User: The target is holo-[acyl-carrier-protein] synthase from Oceanospirillaceae.

Target sequence: MVDRPVPGCTAPGFSVAGGETLLTAAGVGTDLLAVGRIKEAYERHSERLVKRLLTPAEQQAFSQHPDPINYLAKAFSAKEALAKALGTGIASGVSFQDFSIQRDRVGKPLVHVSGRAEEIMRSVDERAQLLLSLSDDDGWIQAFSVLALVPDASSN

Starting minibinder: GEEEEREREERADDAYFRMLAVFFSRYPFPPKEMASRVEDAMSEQALELVRAGELDDDEIVRTLVRRAEAMIQ

Predicted complex (target, then binder):
């Protein structure tokens, strides 16, 4: 039984001790995107669109991807959601280039944050992370992101 | 000079694609001819707004979004 509050703990969901530790989501963002819209934009703008939306590493993955339009749509929707969760949208110096989305061995999206977006994220809290979930179905992409305070393994 | 104009064109392109991102989220199924007209017009206006030199990039994007929405209504 753990019934003492942990003073100053603002970590999200992972450390509930006696019910006194509060989980903190510092921001949320969502995006809903029709893949067909990205397909049409790519047909009109081709490499200009790709260069604006994807980091160089993502551009390499895009060029090798078996379904490049779906890849592009997921990256686009993800970055919109991430920027919304950060509180800025793609604005105030935050750009699509500030986010690079990779996948782990089981396909879970992992977000690398850099540049102005990273500066803003760190100004909220040193432990802040942008979490991301993606779904796609029947020509739609949904992205959901949380700016979360995630406890360090050593902090409690 | 030509380098300064290239920089203005790049800024306009950035603003246009940022506007397009907002447009995609708000209007997933516009009629194709209307979408094409809006996109062509906003691409032209992005460069005009950059060349005018009166607005920063965020203001340009917001202006393009408002104008695109007005064309749809």
């Amino acid at each position: 039984m753990v019934d003492r509050p942990v003073p100053g703990c603002t970590a999200p969901g992972f450390s509930v001790a006696g019910g006194e530790t509060l989980l903190t989501a510092a921001g949320v963002g969502t995006d809903l995107l029709a893949v067909g819209r990205i397909k049409e934009a790519y047909e009109r703008h081709s490499e200009r669109l790709v260069k604006r939306l994807l980091t160089p590493a993502e551009q390499q993955a895009f060029s090798q991807h078996p379904d490049p339009i779906n890849y592009l749509a997921k990256a686009f929707s993800a970055k919109e959601a991430l920027a919304k969760a950060l509180g800025t949208g793609i604005a105030s110096g935050v750009s699509f280039q500030d986010f690079s989305i990779q996948r782990d061995r089981v396909g879970k999206p992992l977000v690398h944050v850099s540049g102005r977006a990273e500066e803003i994220m760190r100004s909220v809290d040193e432990r802040a992370q942008l979490l991301l979930s993606l779904s796609d179905d029947d020509g739609w992409i949904q992205a959901f992101s949380v700016l979360a305070l995630v406890p360090d393994a050593s902090s409690n | 000079g030509e380098e300064e104009e290239r920089e203005r064109e790049e800024r306009a392109d950035d603003a246009y694609f940022r506007m397009l991102a907002v447009f995609f989220s708000r209007y997933p199924f516009p009629p194709k001819e209307m979408a094409s007209r809006v996109e062509d017009a906003m691409s032209e206006q992005a460069l005009e707004l950059v060349r005018a030199g009166e607005l920063d990039d965020d203001e340009i994007v917001r202006t393009l979004v408002r104008r695109a929405e007005a064309m749809i209504q």

Every structure and binding outcome here is predicted, and none is measured.

Give a verdict on R18Y, in the binder's first helix: is predicted binding tighter, looser or the same?

Reply: Looser, as modelled. Binder Arg18 lies against target Ile90 and hydrogen-bonds to its backbone. With tyrosine, the binder has no reliable placement, suggesting that a rigid ring suits this target loop less than a flexible, positive chain.

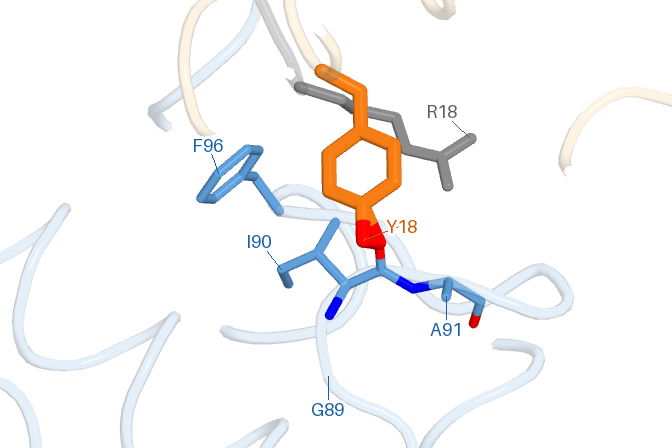
R18Y near target Ile90, Ala91 and Phe96, with the old side chain gray, the new one orange and target residues blue. Throughout, dashed lines are the polar contacts of just the one model drawn; the discussion ignores those that don't recur across predictions.

User: Classify V65T, in helix 3: affinity-enhancing, affinity-reducing or neutral?

Reply: Neutral, by prediction. Neither valine nor the more polar threonine keeps in contact with the target. Elsewhere, binder Glu10 gains a salt bridge to target Lys51, while binder Ser36 loses its hydrogen bond to target Arg44.

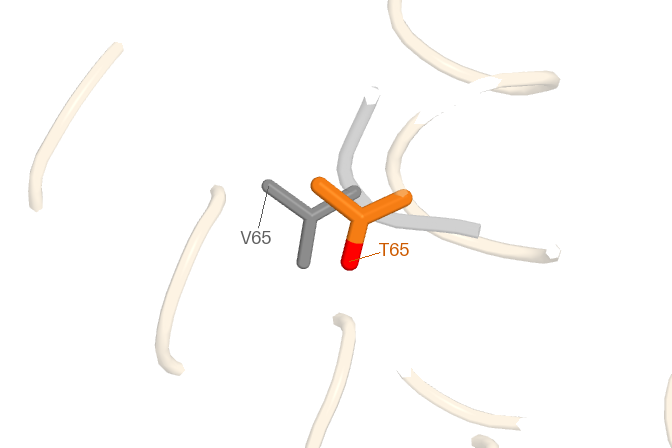
V65T, with no target residue close enough to draw.

User: Is S36K, in helix 2, expected to increase affinity?

Reply: No; little change is expected. Serine's hydrogen bond to target Arg44 gives way to lysine packing against the same residue, apparently an even trade. The starting design remains the current lead.

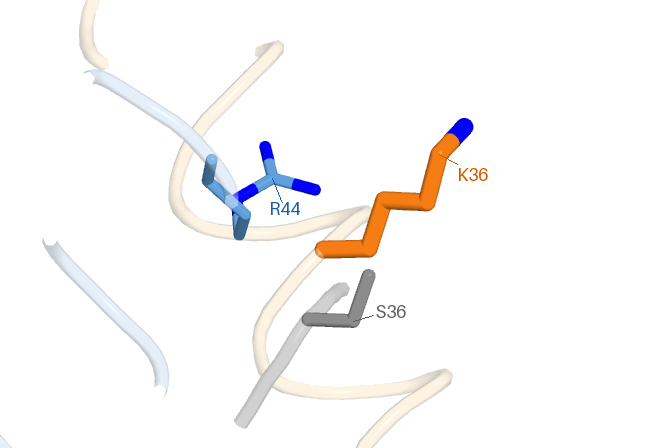
S36K beside target Arg44.

User: What is the verdict on E39A, in helix 2?

Reply: Much looser binding is predicted. Binder Glu39 forms a salt bridge with target Arg44, and the alanine design cannot be placed with confidence. A methyl group probably offers too little to replace that interaction.

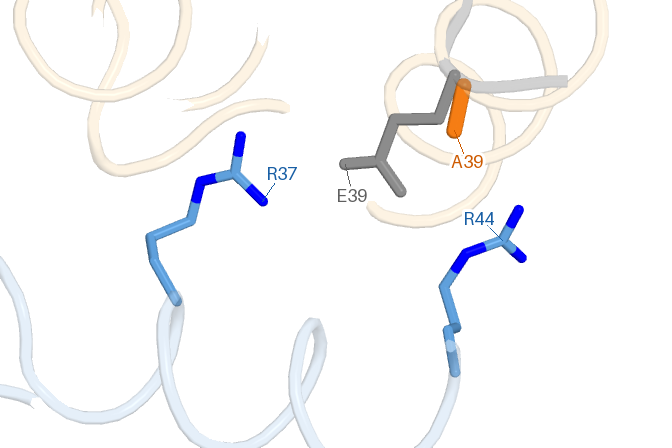
E39A laid onto the earlier design's pose, near target Arg37 and Arg44.

User: How would you classify F24D, in helix 1?

Reply: Affinity-reducing, in the predictions. Binder Phe24 nestles among target Leu33, Arg37, Ile38, Ala41 and Phe76. Aspartate leaves the binding mode uncertain, plausibly because it brings a small, charged group to a mostly hydrophobic patch.

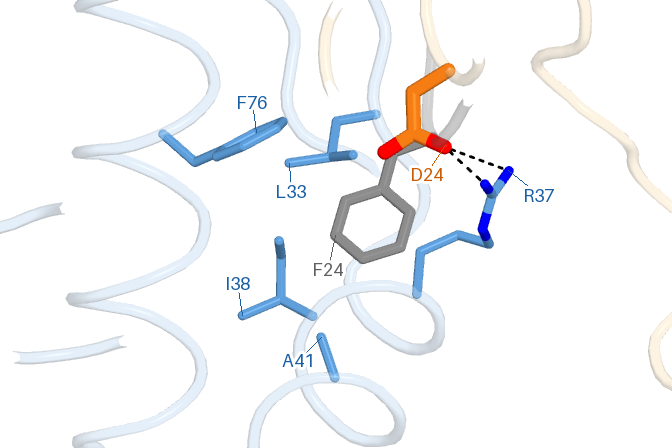
F24D among target Leu33, Arg37, Ile38, Ala41 and Phe76.

User: Should S25H in helix 1, together with D58F in helix 3, increase affinity?

Reply: No; a large decrease is expected. Binder Ser25 hydrogen-bonds to target Asp31, and binder Asp58 to the backbone of target Ser92. With both replaced, no dependable complex emerges. Bulky rings may disrupt these polar contacts, but neither substitution can be blamed individually.

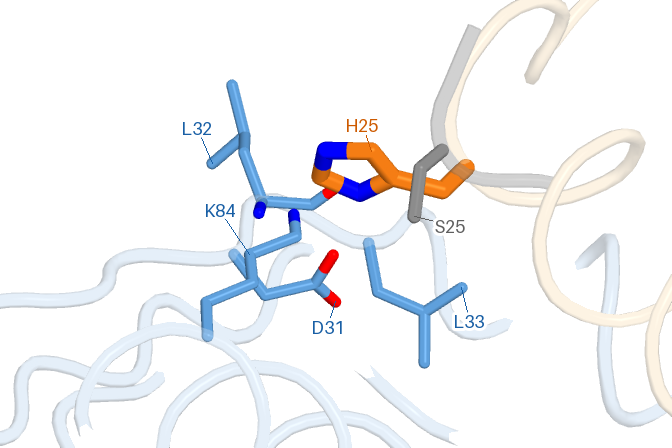
S25H laid onto the earlier design's pose, near target Asp31, Leu32, Leu33 and Lys84.

User: Tighter, looser or the same for R18K, in helix 1?

Reply: About the same, as computed. Lysine loses arginine's hydrogen bond and only grazes target Ile90 and Val94. Binder Glu10 and Ser25 gain polar contacts with target Lys51 and Lys84, while binder Asp13 and Ala21 let go of target Arg52 and Phe76. A flexible, positive chain seems sufficient here, though the current lead keeps arginine.

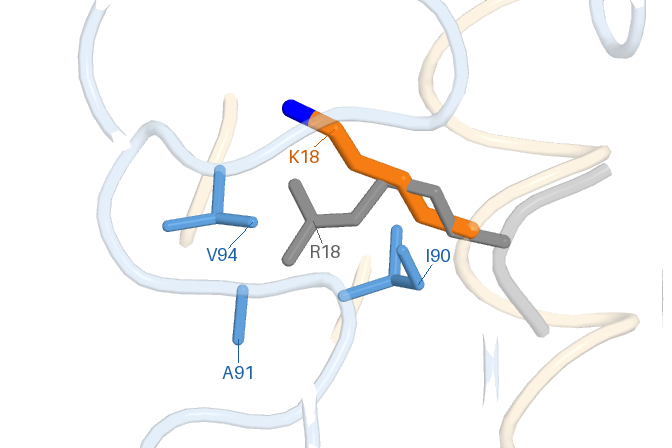
R18K near target Ile90, Ala91 and Val94.

User: Classify P30L, in the loop between the binder's first two helices.

Reply: Predicted to be affinity-enhancing. Proline rests against target Arg37, whereas leucine makes a backbone hydrogen bond to it. Removing proline's ring frees an amide and relaxes the backbone, which may let the loop settle better. Binder Ser25, Phe29 and Ala35 also gain contacts with target Lys84, Leu32 and Arg37, respectively, although binder Phe24 leaves target Ala41. This design becomes the current lead.

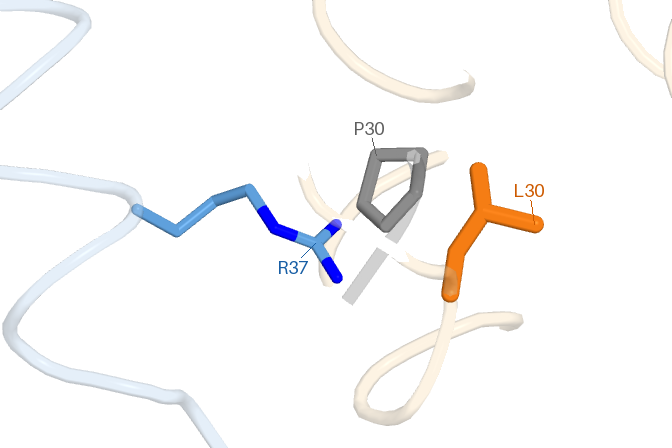
P30L beside target Arg37.

User: Is K32R, in helix 2, expected to raise affinity?

Reply: No; it is expected to stay about level. Both side chains lie against target Glu40 and form a salt bridge with it, so either positive group seems to serve. The current lead keeps Lys32.

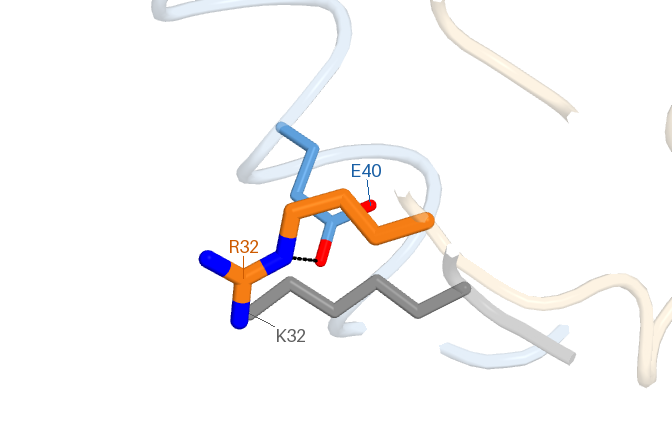
K32R beside target Glu40.

User: Give a verdict on E39K, in helix 2.

Reply: Far looser, by prediction. The acid that pairs with target Arg44 becomes a base, and the binder finds no convincing position. Repulsion between like charges is a likely contributor.

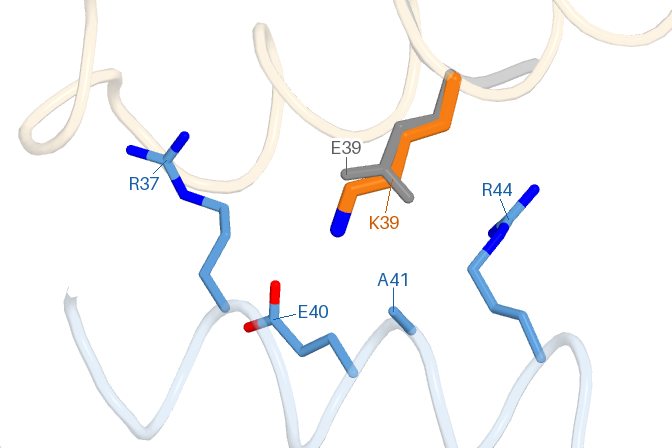
E39K laid onto the earlier design's pose, near target Arg37, Glu40, Ala41 and Arg44.

User: Which class fits A35V combined with S43P, both in helix 2?

Reply: Strongly affinity-enhancing, as modelled. Binder Val35 leans on target Arg37 as alanine does, and neither serine nor proline at binder position 43 holds a target contact. Binder Phe24 trades target Leu33 for Ala41, and binder Glu39 adds packing against target Arg44. Valine offers more nonpolar surface and proline can bend a helix, but the contacts do not explain so large a gain, and neither substitution is tested alone. Both enter the current lead.

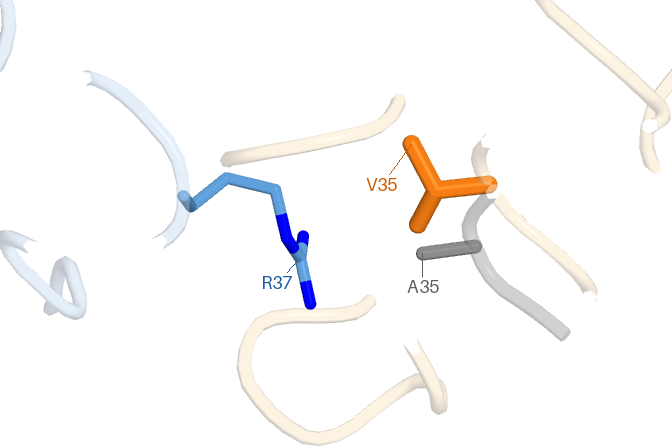
A35V beside target Arg37.

User: Is E39M, in helix 2, expected to increase affinity?

Reply: Yes, an increase is expected. In the current lead, Glu39 packs and pairs with target Arg44 and hydrogen-bonds to target His45. Methionine instead lies across target Glu40, Ala41 and Arg44. Binder Ser36 gains a hydrogen bond to target Glu40, and binder Phe24 returns from target Ala41 to Leu33, while binder Glu10 and Asp13 lose salt bridges to target Arg52. A long, uncharged chain can apparently replace the charge pair through packing, at least in this background. Met39 is carried forward.

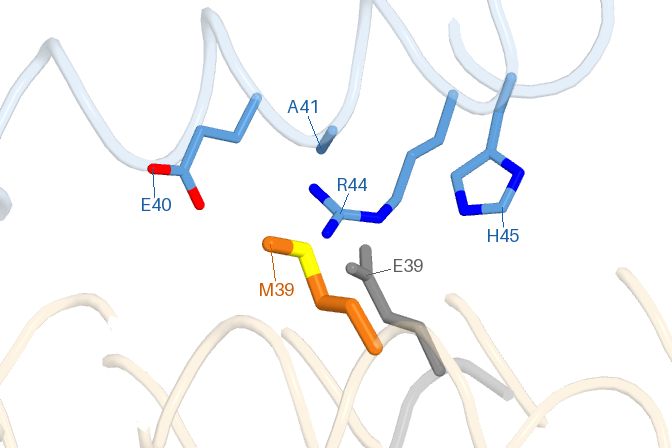
E39M near target Glu40, Ala41, Arg44 and His45.

User: Tighter, looser or the same for L30F, in the binder's loop?

Reply: Much looser, in the predictions. The backbone hydrogen bond to target Arg37 survives, and packing elsewhere shifts only modestly, so the contacts leave this drop unexplained. Leu30 stays.

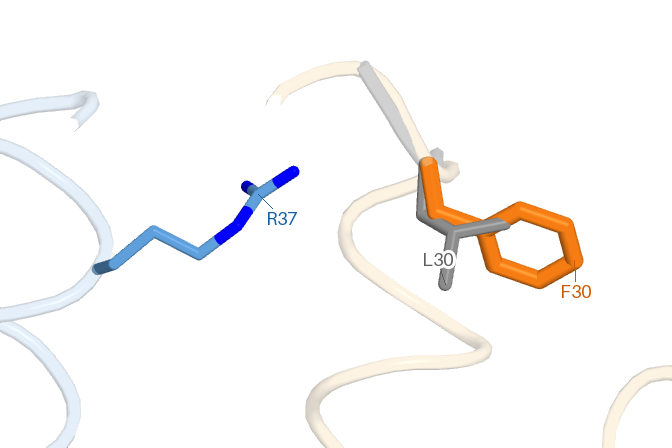
L30F beside target Arg37.

User: Classify D13E, in helix 1.

Reply: Computed to be neutral. The longer glutamate keeps the salt bridge to target Arg48, packs against it and also reaches target Arg52. Extra salt bridges may add little where water competes for the charges. Asp13 stays.

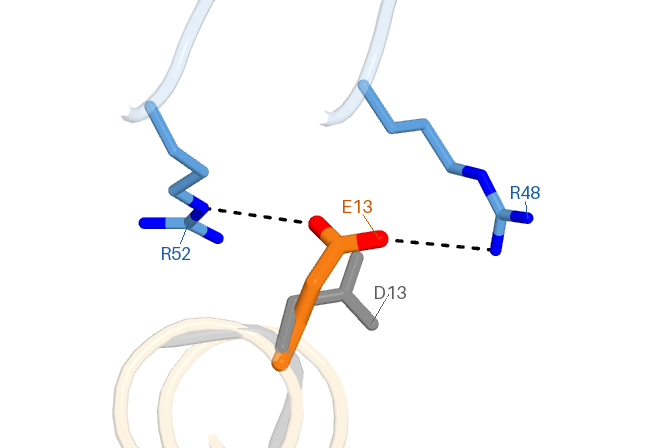
D13E near target Arg48 and Arg52.

User: Should Y27I, in the loop after helix 1, increase affinity?

Reply: No; a large decrease is expected. Binder Tyr27 makes a backbone hydrogen bond to target Arg37, while isoleucine has no lasting target contact. Despite some gains along helix 1, binder Phe29 also loses target Leu32, and binder Lys32 its salt bridge to target Glu40. A beta-branched side chain may distort the loop.

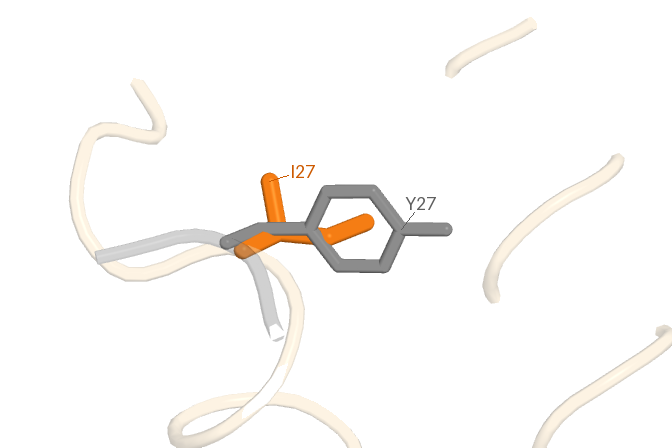
Y27I, with no target residue near enough to show.

User: What is the verdict on R18W, in helix 1?

Reply: Far looser binding is predicted. Arginine's hold on target Ile90 gives way to a complex with no trustworthy arrangement. Alongside tyrosine and lysine, this suggests that the site prefers slender, positive chains to aromatic bulk.

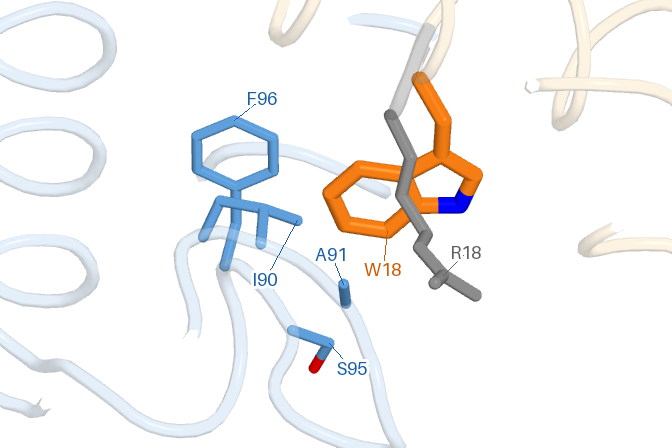
R18W near target Ile90, Ala91, Ser95 and Phe96.

User: How would you classify D14I, in helix 1?

Reply: Strongly affinity-reducing, as modelled. In the current lead, Asp14 only brushes target Arg52. Isoleucine packs against that arginine, while binder Phe24 loses target Ile38. Removing a negative charge beside a basic patch may matter, but the contacts hardly account for the size of the loss.

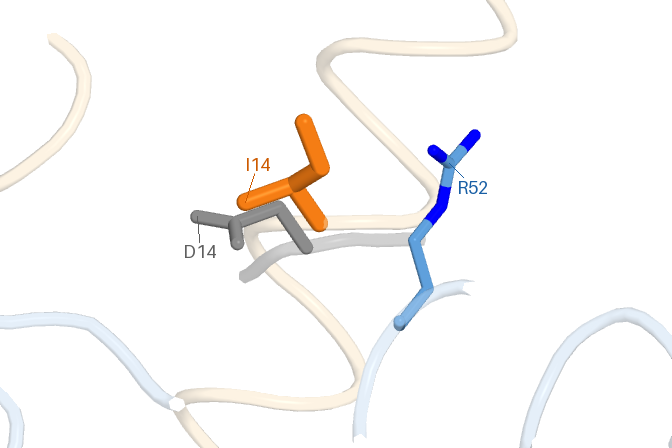
D14I beside target Arg52.

User: Is K32Y, in helix 2, expected to increase affinity?

Reply: No; a decrease is expected. Tyrosine still rests against target Glu40 but cannot form lysine's salt bridge. Since arginine is tolerated, positive charge is probably what counts.

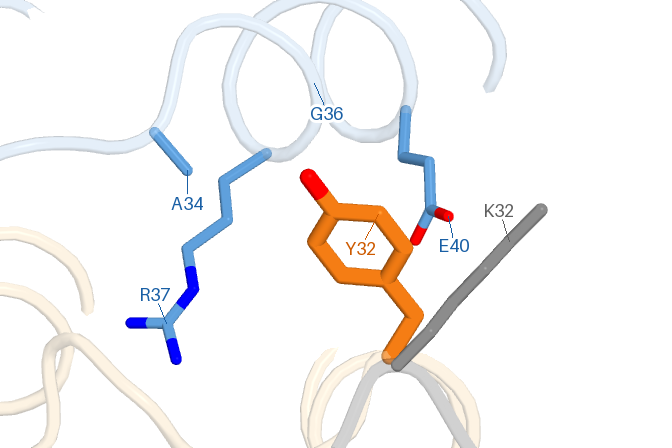
K32Y near target Ala34, Gly36, Arg37 and Glu40.

User: Which design is best overall?

Reply: The one carrying P30L, A35V, E39M and S43P. It is predicted to bind far better than the start, with a confidently modelled interface.

Final sequence: GEEEEREREERADDAYFRMLAVFFSRYPFLPKEMVSRVMDAMPEQALELVRAGELDDDEIVRTLVRRAEAMIQ

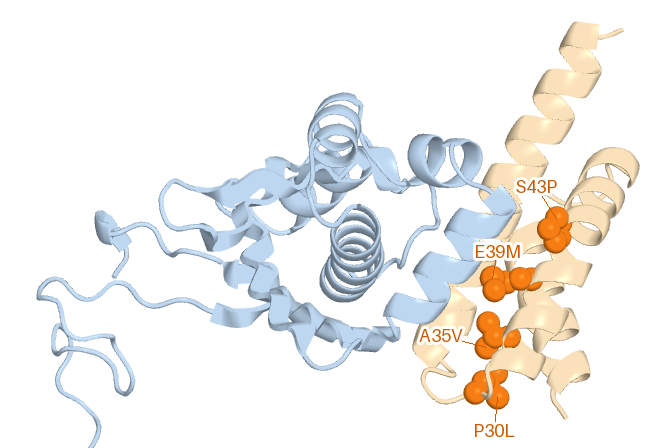
The whole final complex, with the target pale blue, the binder pale orange and side chains that differ from the start as orange spheres.

User: What does this target want from a binder?

Reply: The predictions favor a hydrophobic center on helix 1, with binder Phe24 against target Leu33, Ile38 and Phe76. Binder Tyr16 and Phe17 also sit against target His45, though neither is varied. Around that center, they favor a flexible, positive chain at binder position 18 near target Ile90, another at 32 facing target Glu40, and acids at 13 and 14 near target Arg48 and Arg52.

In the binder's loop, they favor Tyr27 and Leu30, whose backbones engage target Arg37. On helix 2, they favor Val35 and Pro43 as a pair and, in that setting, a long, nonpolar Met39 against target Glu40, Ala41 and Arg44.

In the binder, they disfavor aromatic replacements at 18, 30 and 32, aspartate at 24, isoleucine at 14 or 27, alanine or lysine at 39, and replacing the small, polar Ser25 and Asp58 together with rings.